Client: My target is a thioredoxin-like fold domain-containing protein from Actinomycetota: MRVKLFYKDTCPRCPAAKKLVEETGNVEYFNIDEVEGLSEATYYGVMATPSIMVVDDNNNPLKAWLGEVPSEEEYGKWV

The starting nanobody, numbered sequentially, is: QVQLVESGGGSVQAGGSLRLSCAASGNTSSIAVVGWFRQAPGKEREGVAALLIRIGFPYYADSVKGRFTVSLDNAKNTVYLQMNSLKPEDTALYYCAAGAVIRDGPFFALSNFAYWGQGTQVTVSA

Predicted structure:
């Protein structure tokens, strides 16, 4: 199980999303202000920041919070 | 370069079902998201459901979770919105939209979607 975080440097809610996921042991960070992060977000259709996607080991999506930051309780149910 | 045409709207009694279709033409390989929006008279257009096309992942507004299902027929380049357990409050003009812009903010912000269909009317009577 892996977590993908999509963010921007100027995004006001993105610091809260980073803090939420930081204790998860397997997080990939995608800055959409950079080419690689933008390419990943565009491919998956992640059109909002912050966005959090939980994927299995085969990269299949299990859960997403798109353009929102879930509570710690809700996040914990999936991670 | 992408055209979207909705169909399948109509009138049903509360508790009924309808399936809306959004047929896409043009360069459909460039489409990463198809969304469904609705607008009731005198209200603002609101997001209902979306499909992240390349990973097959649906995303729903809270008001329709468990009642509406979005799916893709890739051979026909058509996204469906299956609407079950319809309520009078679901009465609206339903629009298909395709995304183009990544922004800070809500996923269903209208400005995130560059391409729009003309809308199809859904009317749910008590």

Consultant: Every structure here, and every gain, loss or lack of change, is a computed estimate rather than a measurement.

Client: What does Asn112Trp do in the binder's CDR3?

Consultant: The modelled interface deteriorates sharply. Asn112 rests against target Met47 and hydrogen-bonds to its backbone, whereas tryptophan finds no lasting contact. The binder shifts, giving up some CDR1 and CDR2 packing, so the large ring probably cannot fit where the small amide sits.

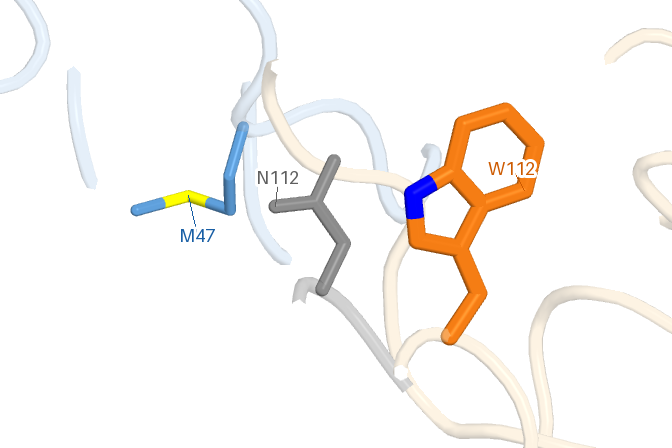
Asn112Trp beside target Met47, with the old side chain gray, the new one orange and target residues blue. These views use one predicted model apiece and draw its polar contacts as dashes; the discussion ignores those that don't recur across predictions.

Client: And Ile55Met/Asp104Met?

Consultant: This pair is predicted to be strongly deleterious. Ile55 in CDR2 fits against a hydrophobic patch of target Tyr44, Met53 and Pro61, while Asp104 in CDR3 touches target Cys11. The variant has no reliable placement, and either methionine could be responsible.

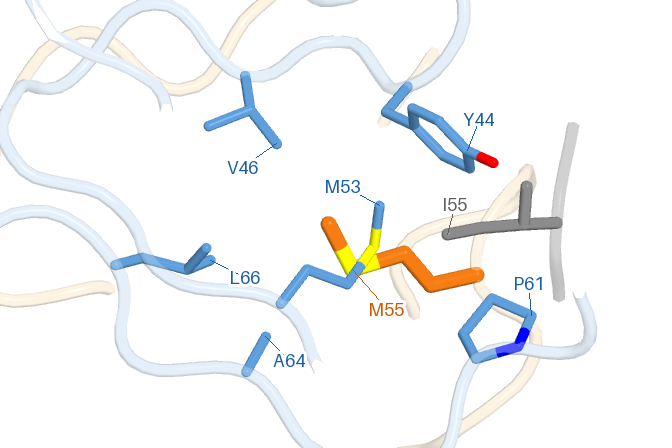
Ile55Met with target Tyr44, Met53 and Pro61.

Client: How does Gly99Gln/Val101Pro fare?

Consultant: The modelled interface deteriorates severely, leaving the binding mode uncertain. Both original CDR3 residues only graze target Met47, so lost contacts explain little. Replacing a flexible glycine or introducing a rigid proline may distort the loop.

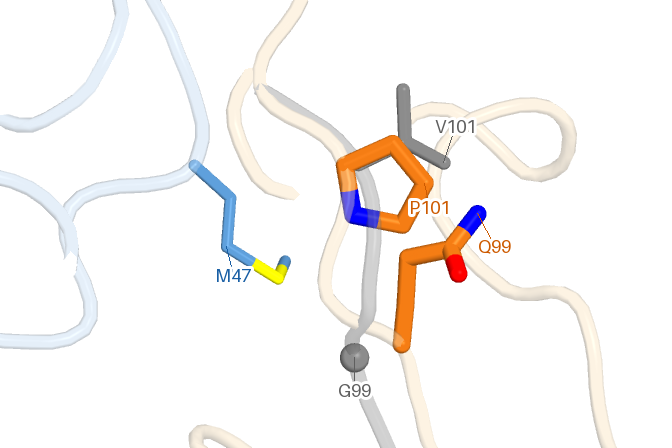
Gly99Gln/Val101Pro near target Met47.

Client: What about Val33Ala in CDR1?

Consultant: The modelled interface improves, and this variant becomes the incumbent. Valine touches target Gly45 and Met47; alanine keeps only Met47. Binder Leu52 loses target Tyr44, but binder Ala32, Ile55 and Phe57 gain target Met47, Tyr43 and Leu62, respectively. A smaller side chain may let the loops settle more snugly.

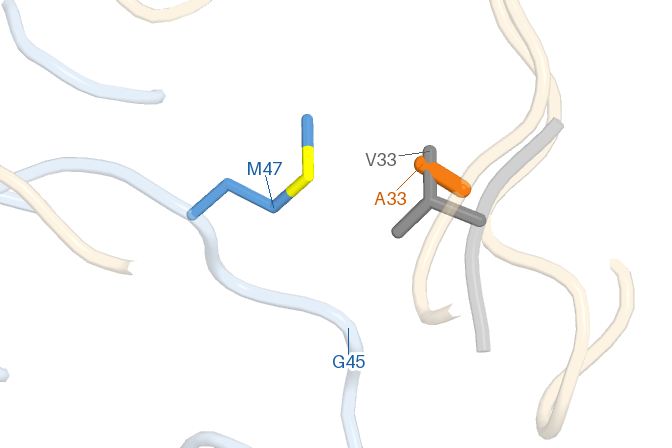
Val33Ala with target Gly45 and Met47.

Client: What happens with Tyr59Glu/Arg103Val?

Consultant: A strongly deleterious effect is predicted, with no dependable pose. Tyr59 in CDR2 lies against target Leu66 and hydrogen-bonds to both its backbone and target Glu68, which a glutamate might repel. Arg103 in CDR3 pairs backbone to backbone with target Met47 and Thr49. Valine could keep those bonds in principle, but the two effects cannot be separated.

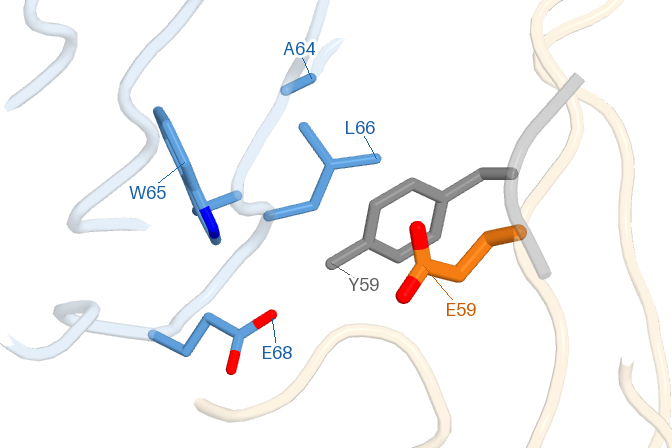
Tyr59Glu near target Leu66 and Glu68.

Client: And Tyr59Ile/Asp104Tyr?

Consultant: The modelled interface deteriorates greatly, again without a trustworthy placement. Isoleucine cannot supply Tyr59's hydrogen bonds, and a tyrosine at binder position 104 may crowd the loop around target Cys11. Either could suffice.

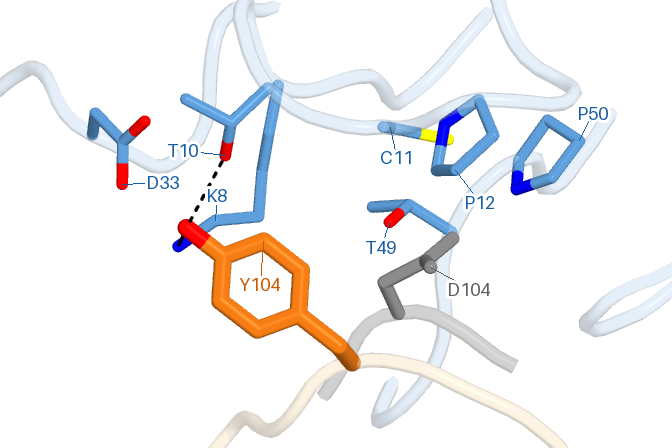
Asp104Tyr near target Cys11, Pro12 and Thr49.

Client: What about the more conservative Ile55Leu/Tyr59Phe?

Consultant: It too is predicted to be strongly deleterious. Phenylalanine still contacts target Leu66 but, lacking the hydroxyl, makes neither hydrogen bond. Leucine keeps target Tyr43, Tyr44 and Pro61 while losing Met53. I suspect the hydroxyl, although this pair does not isolate it.

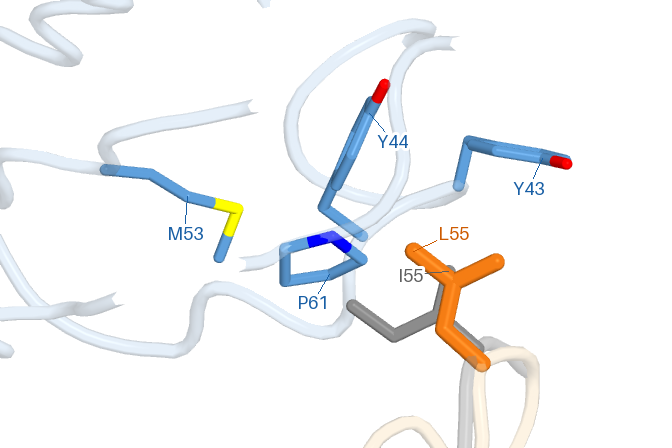
Ile55Leu with target Tyr43, Tyr44, Met53 and Pro61.

Client: How does Ile102Val in CDR3 compare?

Consultant: It is predicted to be neutral, so the incumbent stays. Valine retains isoleucine's contacts with target Ile32, Ala41, Met47 and Ala48, and adds Leu38. This hydrophobic pocket seems to accept either branched side chain.

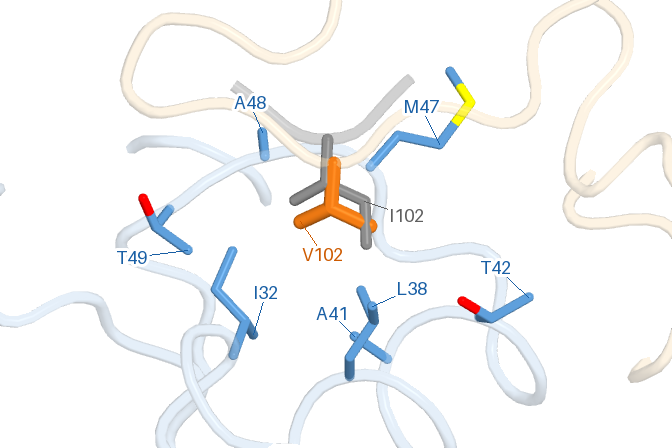
Ile102Val among target Ile32, Leu38, Ala41, Met47 and Ala48.

Client: And Ser111Asp, in the same loop?

Consultant: The modelled interface is essentially unchanged, and the substitution is not kept. Neither residue engages the target steadily, which probably explains why the charge is tolerated. Binder Leu52 regains target Tyr44, with no clear benefit.

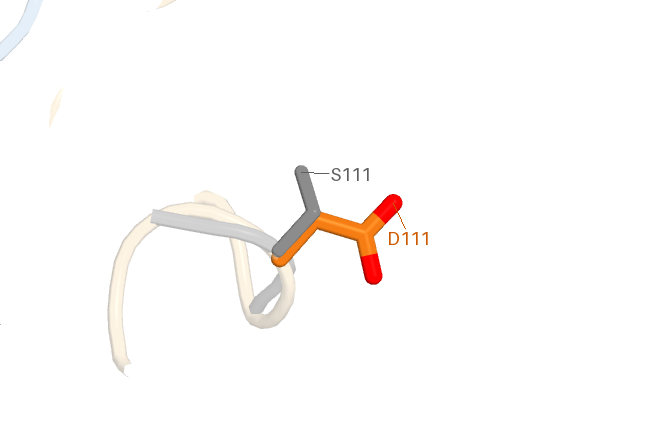
Ser111Asp, with no target residue close enough to draw.

Client: What does Tyr59Val/Val101Leu do?

Consultant: The modelled interface deteriorates markedly. Valine at binder position 59 only brushes target Leu66 and forms no hydrogen bonds, while Leu101 remains as marginal to target Met47 as its predecessor. Losing tyrosine's reach is the likelier cause, though every variant replacing Tyr59 so far carries a second substitution.

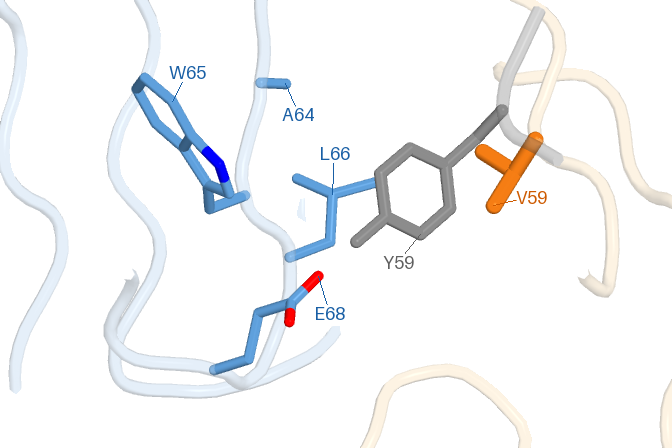
Tyr59Val near target Leu66 and Glu68.

Client: What about Thr28Ile/Ile55Val?

Consultant: This pair is predicted to be beneficial, and both substitutions join Ala33 in the incumbent. Binder position 28, in CDR1, has no persistent target contact before or after. Val55 holds on to target Tyr43, Tyr44 and Pro61 but no longer reaches Met53. The contacts neither explain the gain nor show which substitution provides it.

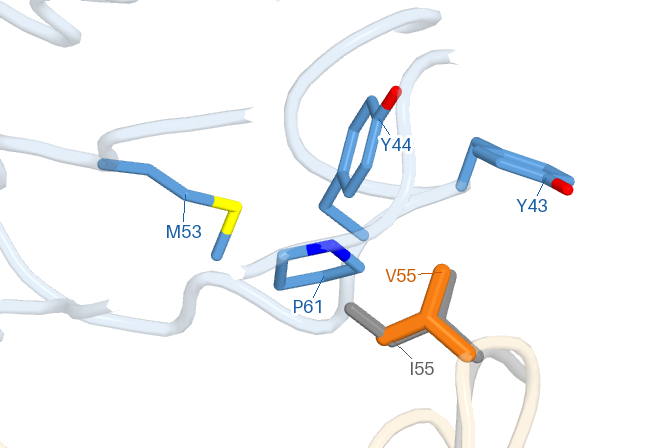
Ile55Val with target Tyr43, Tyr44, Met53 and Pro61.

Client: And Asp104Phe/Phe107Val?

Consultant: The modelled interface deteriorates drastically, and no convincing pose emerges. In CDR3, Phe107 spans target Met47 and Leu66, a gap valine is probably too short to bridge. Alternatively, a ring replacing Asp104 may be too bulky beside target Cys11.

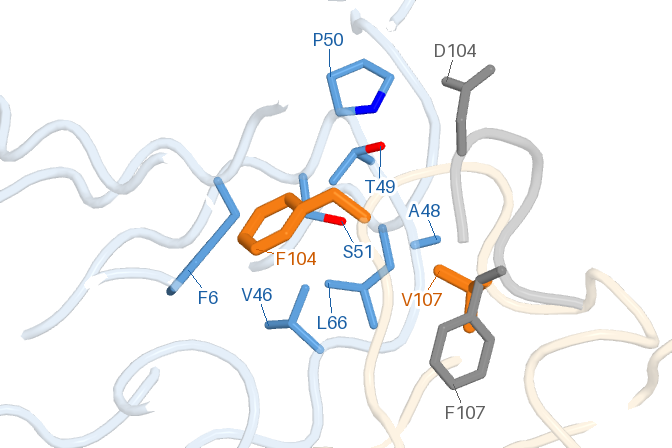
Asp104Phe/Phe107Val laid onto the earlier design's pose, near target Thr49, Pro50 and Leu66.

Client: How does Gly56Arg/Ile102Val fare?

Consultant: The modelled interface improves, making this the incumbent. Binder position 56, in CDR2, makes no stable contact as either residue. Val102 gains target Leu38 and loses Ala41, keeping Ile32, Met47 and Ala48. Since Ile102Val alone is neutral in an earlier background, Arg56 may contribute, perhaps through loop shape or charge, but the contacts do not show how.

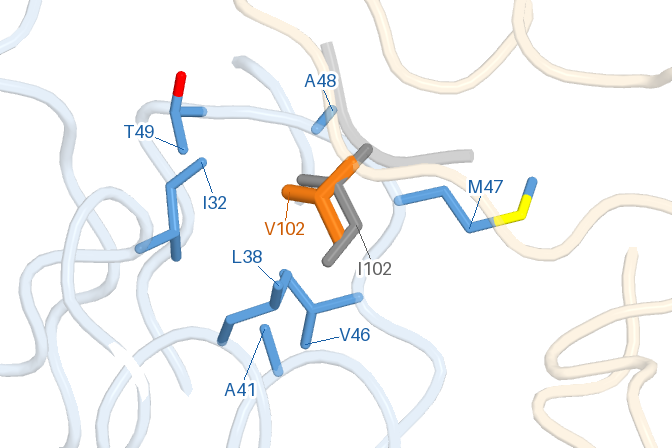
Ile102Val among target Ile32, Leu38, Ala41, Met47 and Ala48.

Client: What happens with Gly105Ala/Phe113Leu in CDR3?

Consultant: The prediction is strongly deleterious. Gly105's backbone hydrogen bond to target Thr49 disappears, as does Phe113's contact with target Met47. The binder moves, and its Ala33 and Leu52 also lose packing. The turn may require glycine, or Met47 may need the aromatic ring.

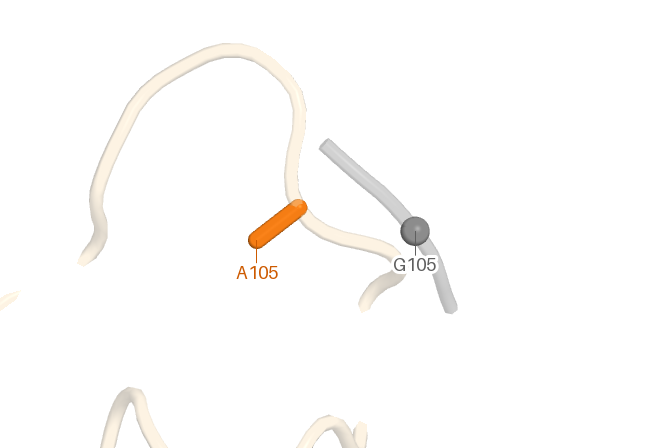
Gly105Ala, with the old binder laid onto the new pose and no target residue close enough to draw.

Client: And Phe107Lys alone?

Consultant: The modelled interface deteriorates substantially. Lysine still touches target Leu66 but loses Met47. Nearby, binder Leu52 loses its contact with Leu66, and binder Tyr59 its bond to that residue's backbone. The ring appears to organize a hydrophobic cluster that a flexible, charged chain cannot support.

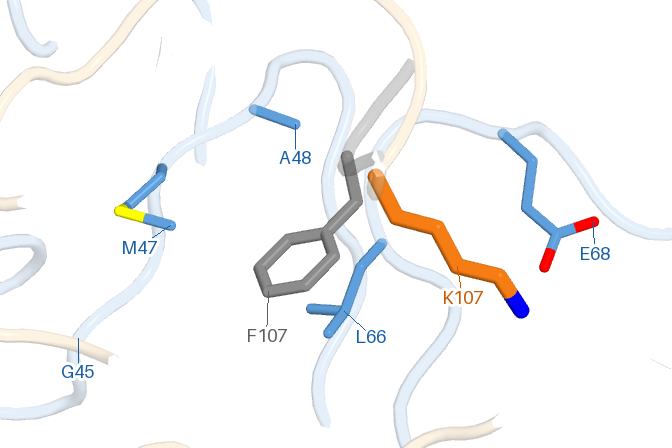
Phe107Lys near target Met47, Leu66 and Glu68.

Client: What does reverting with Val55Ile do?

Consultant: It is predicted to be deleterious, so valine stays. Isoleucine restores the contact with target Met53 alongside Tyr43, Tyr44 and Pro61, yet that extra reach does not help. This isolates a preference for valine in the incumbent, possibly because the smaller side chain sits more comfortably.

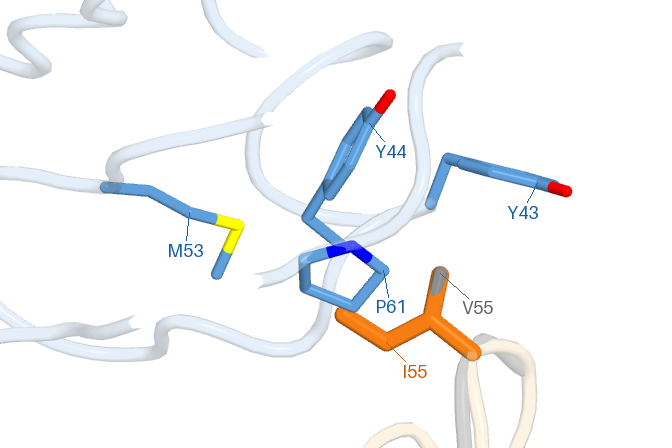
Val55Ile with target Tyr43, Tyr44, Met53 and Pro61.

Client: What about Leu52Ser in CDR2?

Consultant: The modelled interface deteriorates steeply. Leucine nestles against target Tyr44, Gly45 and Leu66, whereas serine only skims Tyr44 and Gly45. A small polar residue probably leaves this hydrophobic space underfilled.

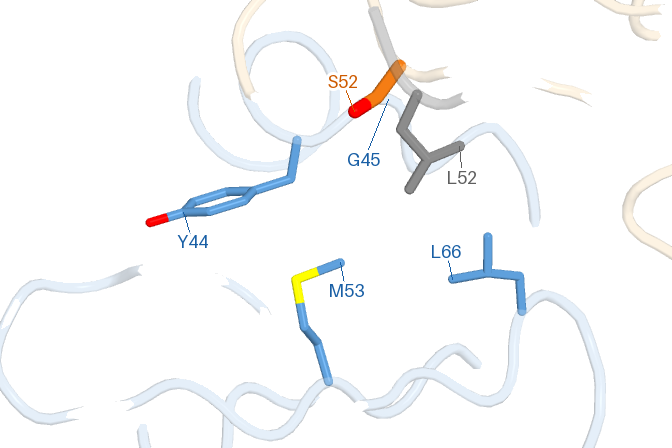
Leu52Ser with target Tyr44, Gly45, Met53 and Leu66.

Client: And Leu52Ile/Gly105Thr?

Consultant: These are predicted to be strongly deleterious, with no credible placement. Isoleucine preserves Leu52's hydrophobicity but branches closer to the backbone, while threonine may strain the glycine turn that bonds to target Thr49. Neither can be blamed individually.

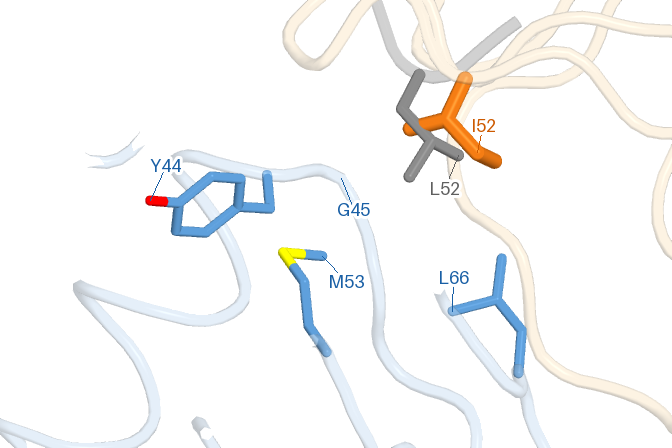
Leu52Ile with target Tyr44, Gly45, Met53 and Leu66.

Client: Which design is best overall?

Consultant: The incumbent carrying Thr28Ile/Val33Ala/Ile55Val/Gly56Arg/Ile102Val. Its interface is confidently modelled and greatly improved over the start: QVQLVESGGGSVQAGGSLRLSCAASGNISSIAAVGWFRQAPGKEREGVAALLIRVRFPYYADSVKGRFTVSLDNAKNTVYLQMNSLKPEDTALYYCAAGAVVRDGPFFALSNFAYWGQGTQVTVSA

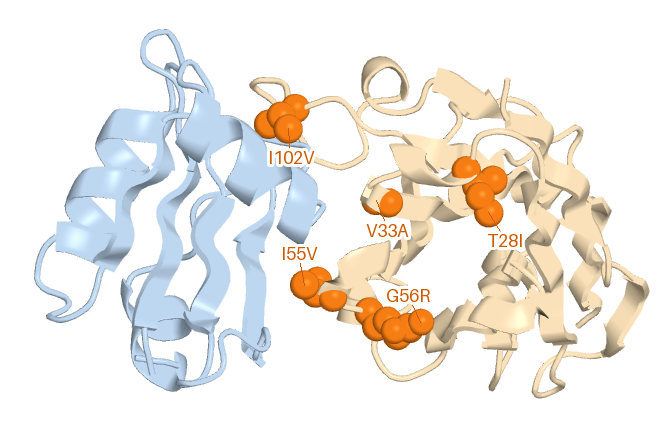
The final complex, with the target pale blue, the binder pale orange and side chains that differ from the start as orange spheres.

Client: So what does this target want from a binder?

Consultant: The predictions favor close hydrophobic packing around target Met47 and Leu66, secured by hydrogen bonds. On the binder, that means an aromatic Phe107 bridging the two, Leu52 against target Tyr44, Gly45 and Leu66, and small Ala33 beside Met47. Valine suits position 55, on the target's Tyr43, Tyr44 and Pro61 patch, while position 102 accepts valine or isoleucine. Binder Phe57 and Phe113 add packing on target Pro61 through Ala64 and on Met47, respectively, though neither is varied alone.

For polar contacts, the predictions favor binder Asn112 bonding to the backbone of target Met47. They also point to keeping binder Tyr59 for target Leu66 and Glu68, and the Arg103–Asp104–Gly105 turn, whose backbone pairs with target Met47 and Thr49, although that evidence comes from paired substitutions.

They argue against bulk at binder position 112, a small polar residue at 52 and lysine at 107 and, less certainly, against large residues at 104 or replacing Gly105. Extra contacts alone do not ensure stronger predicted binding: here, modest trimming fares better than added bulk at the interface.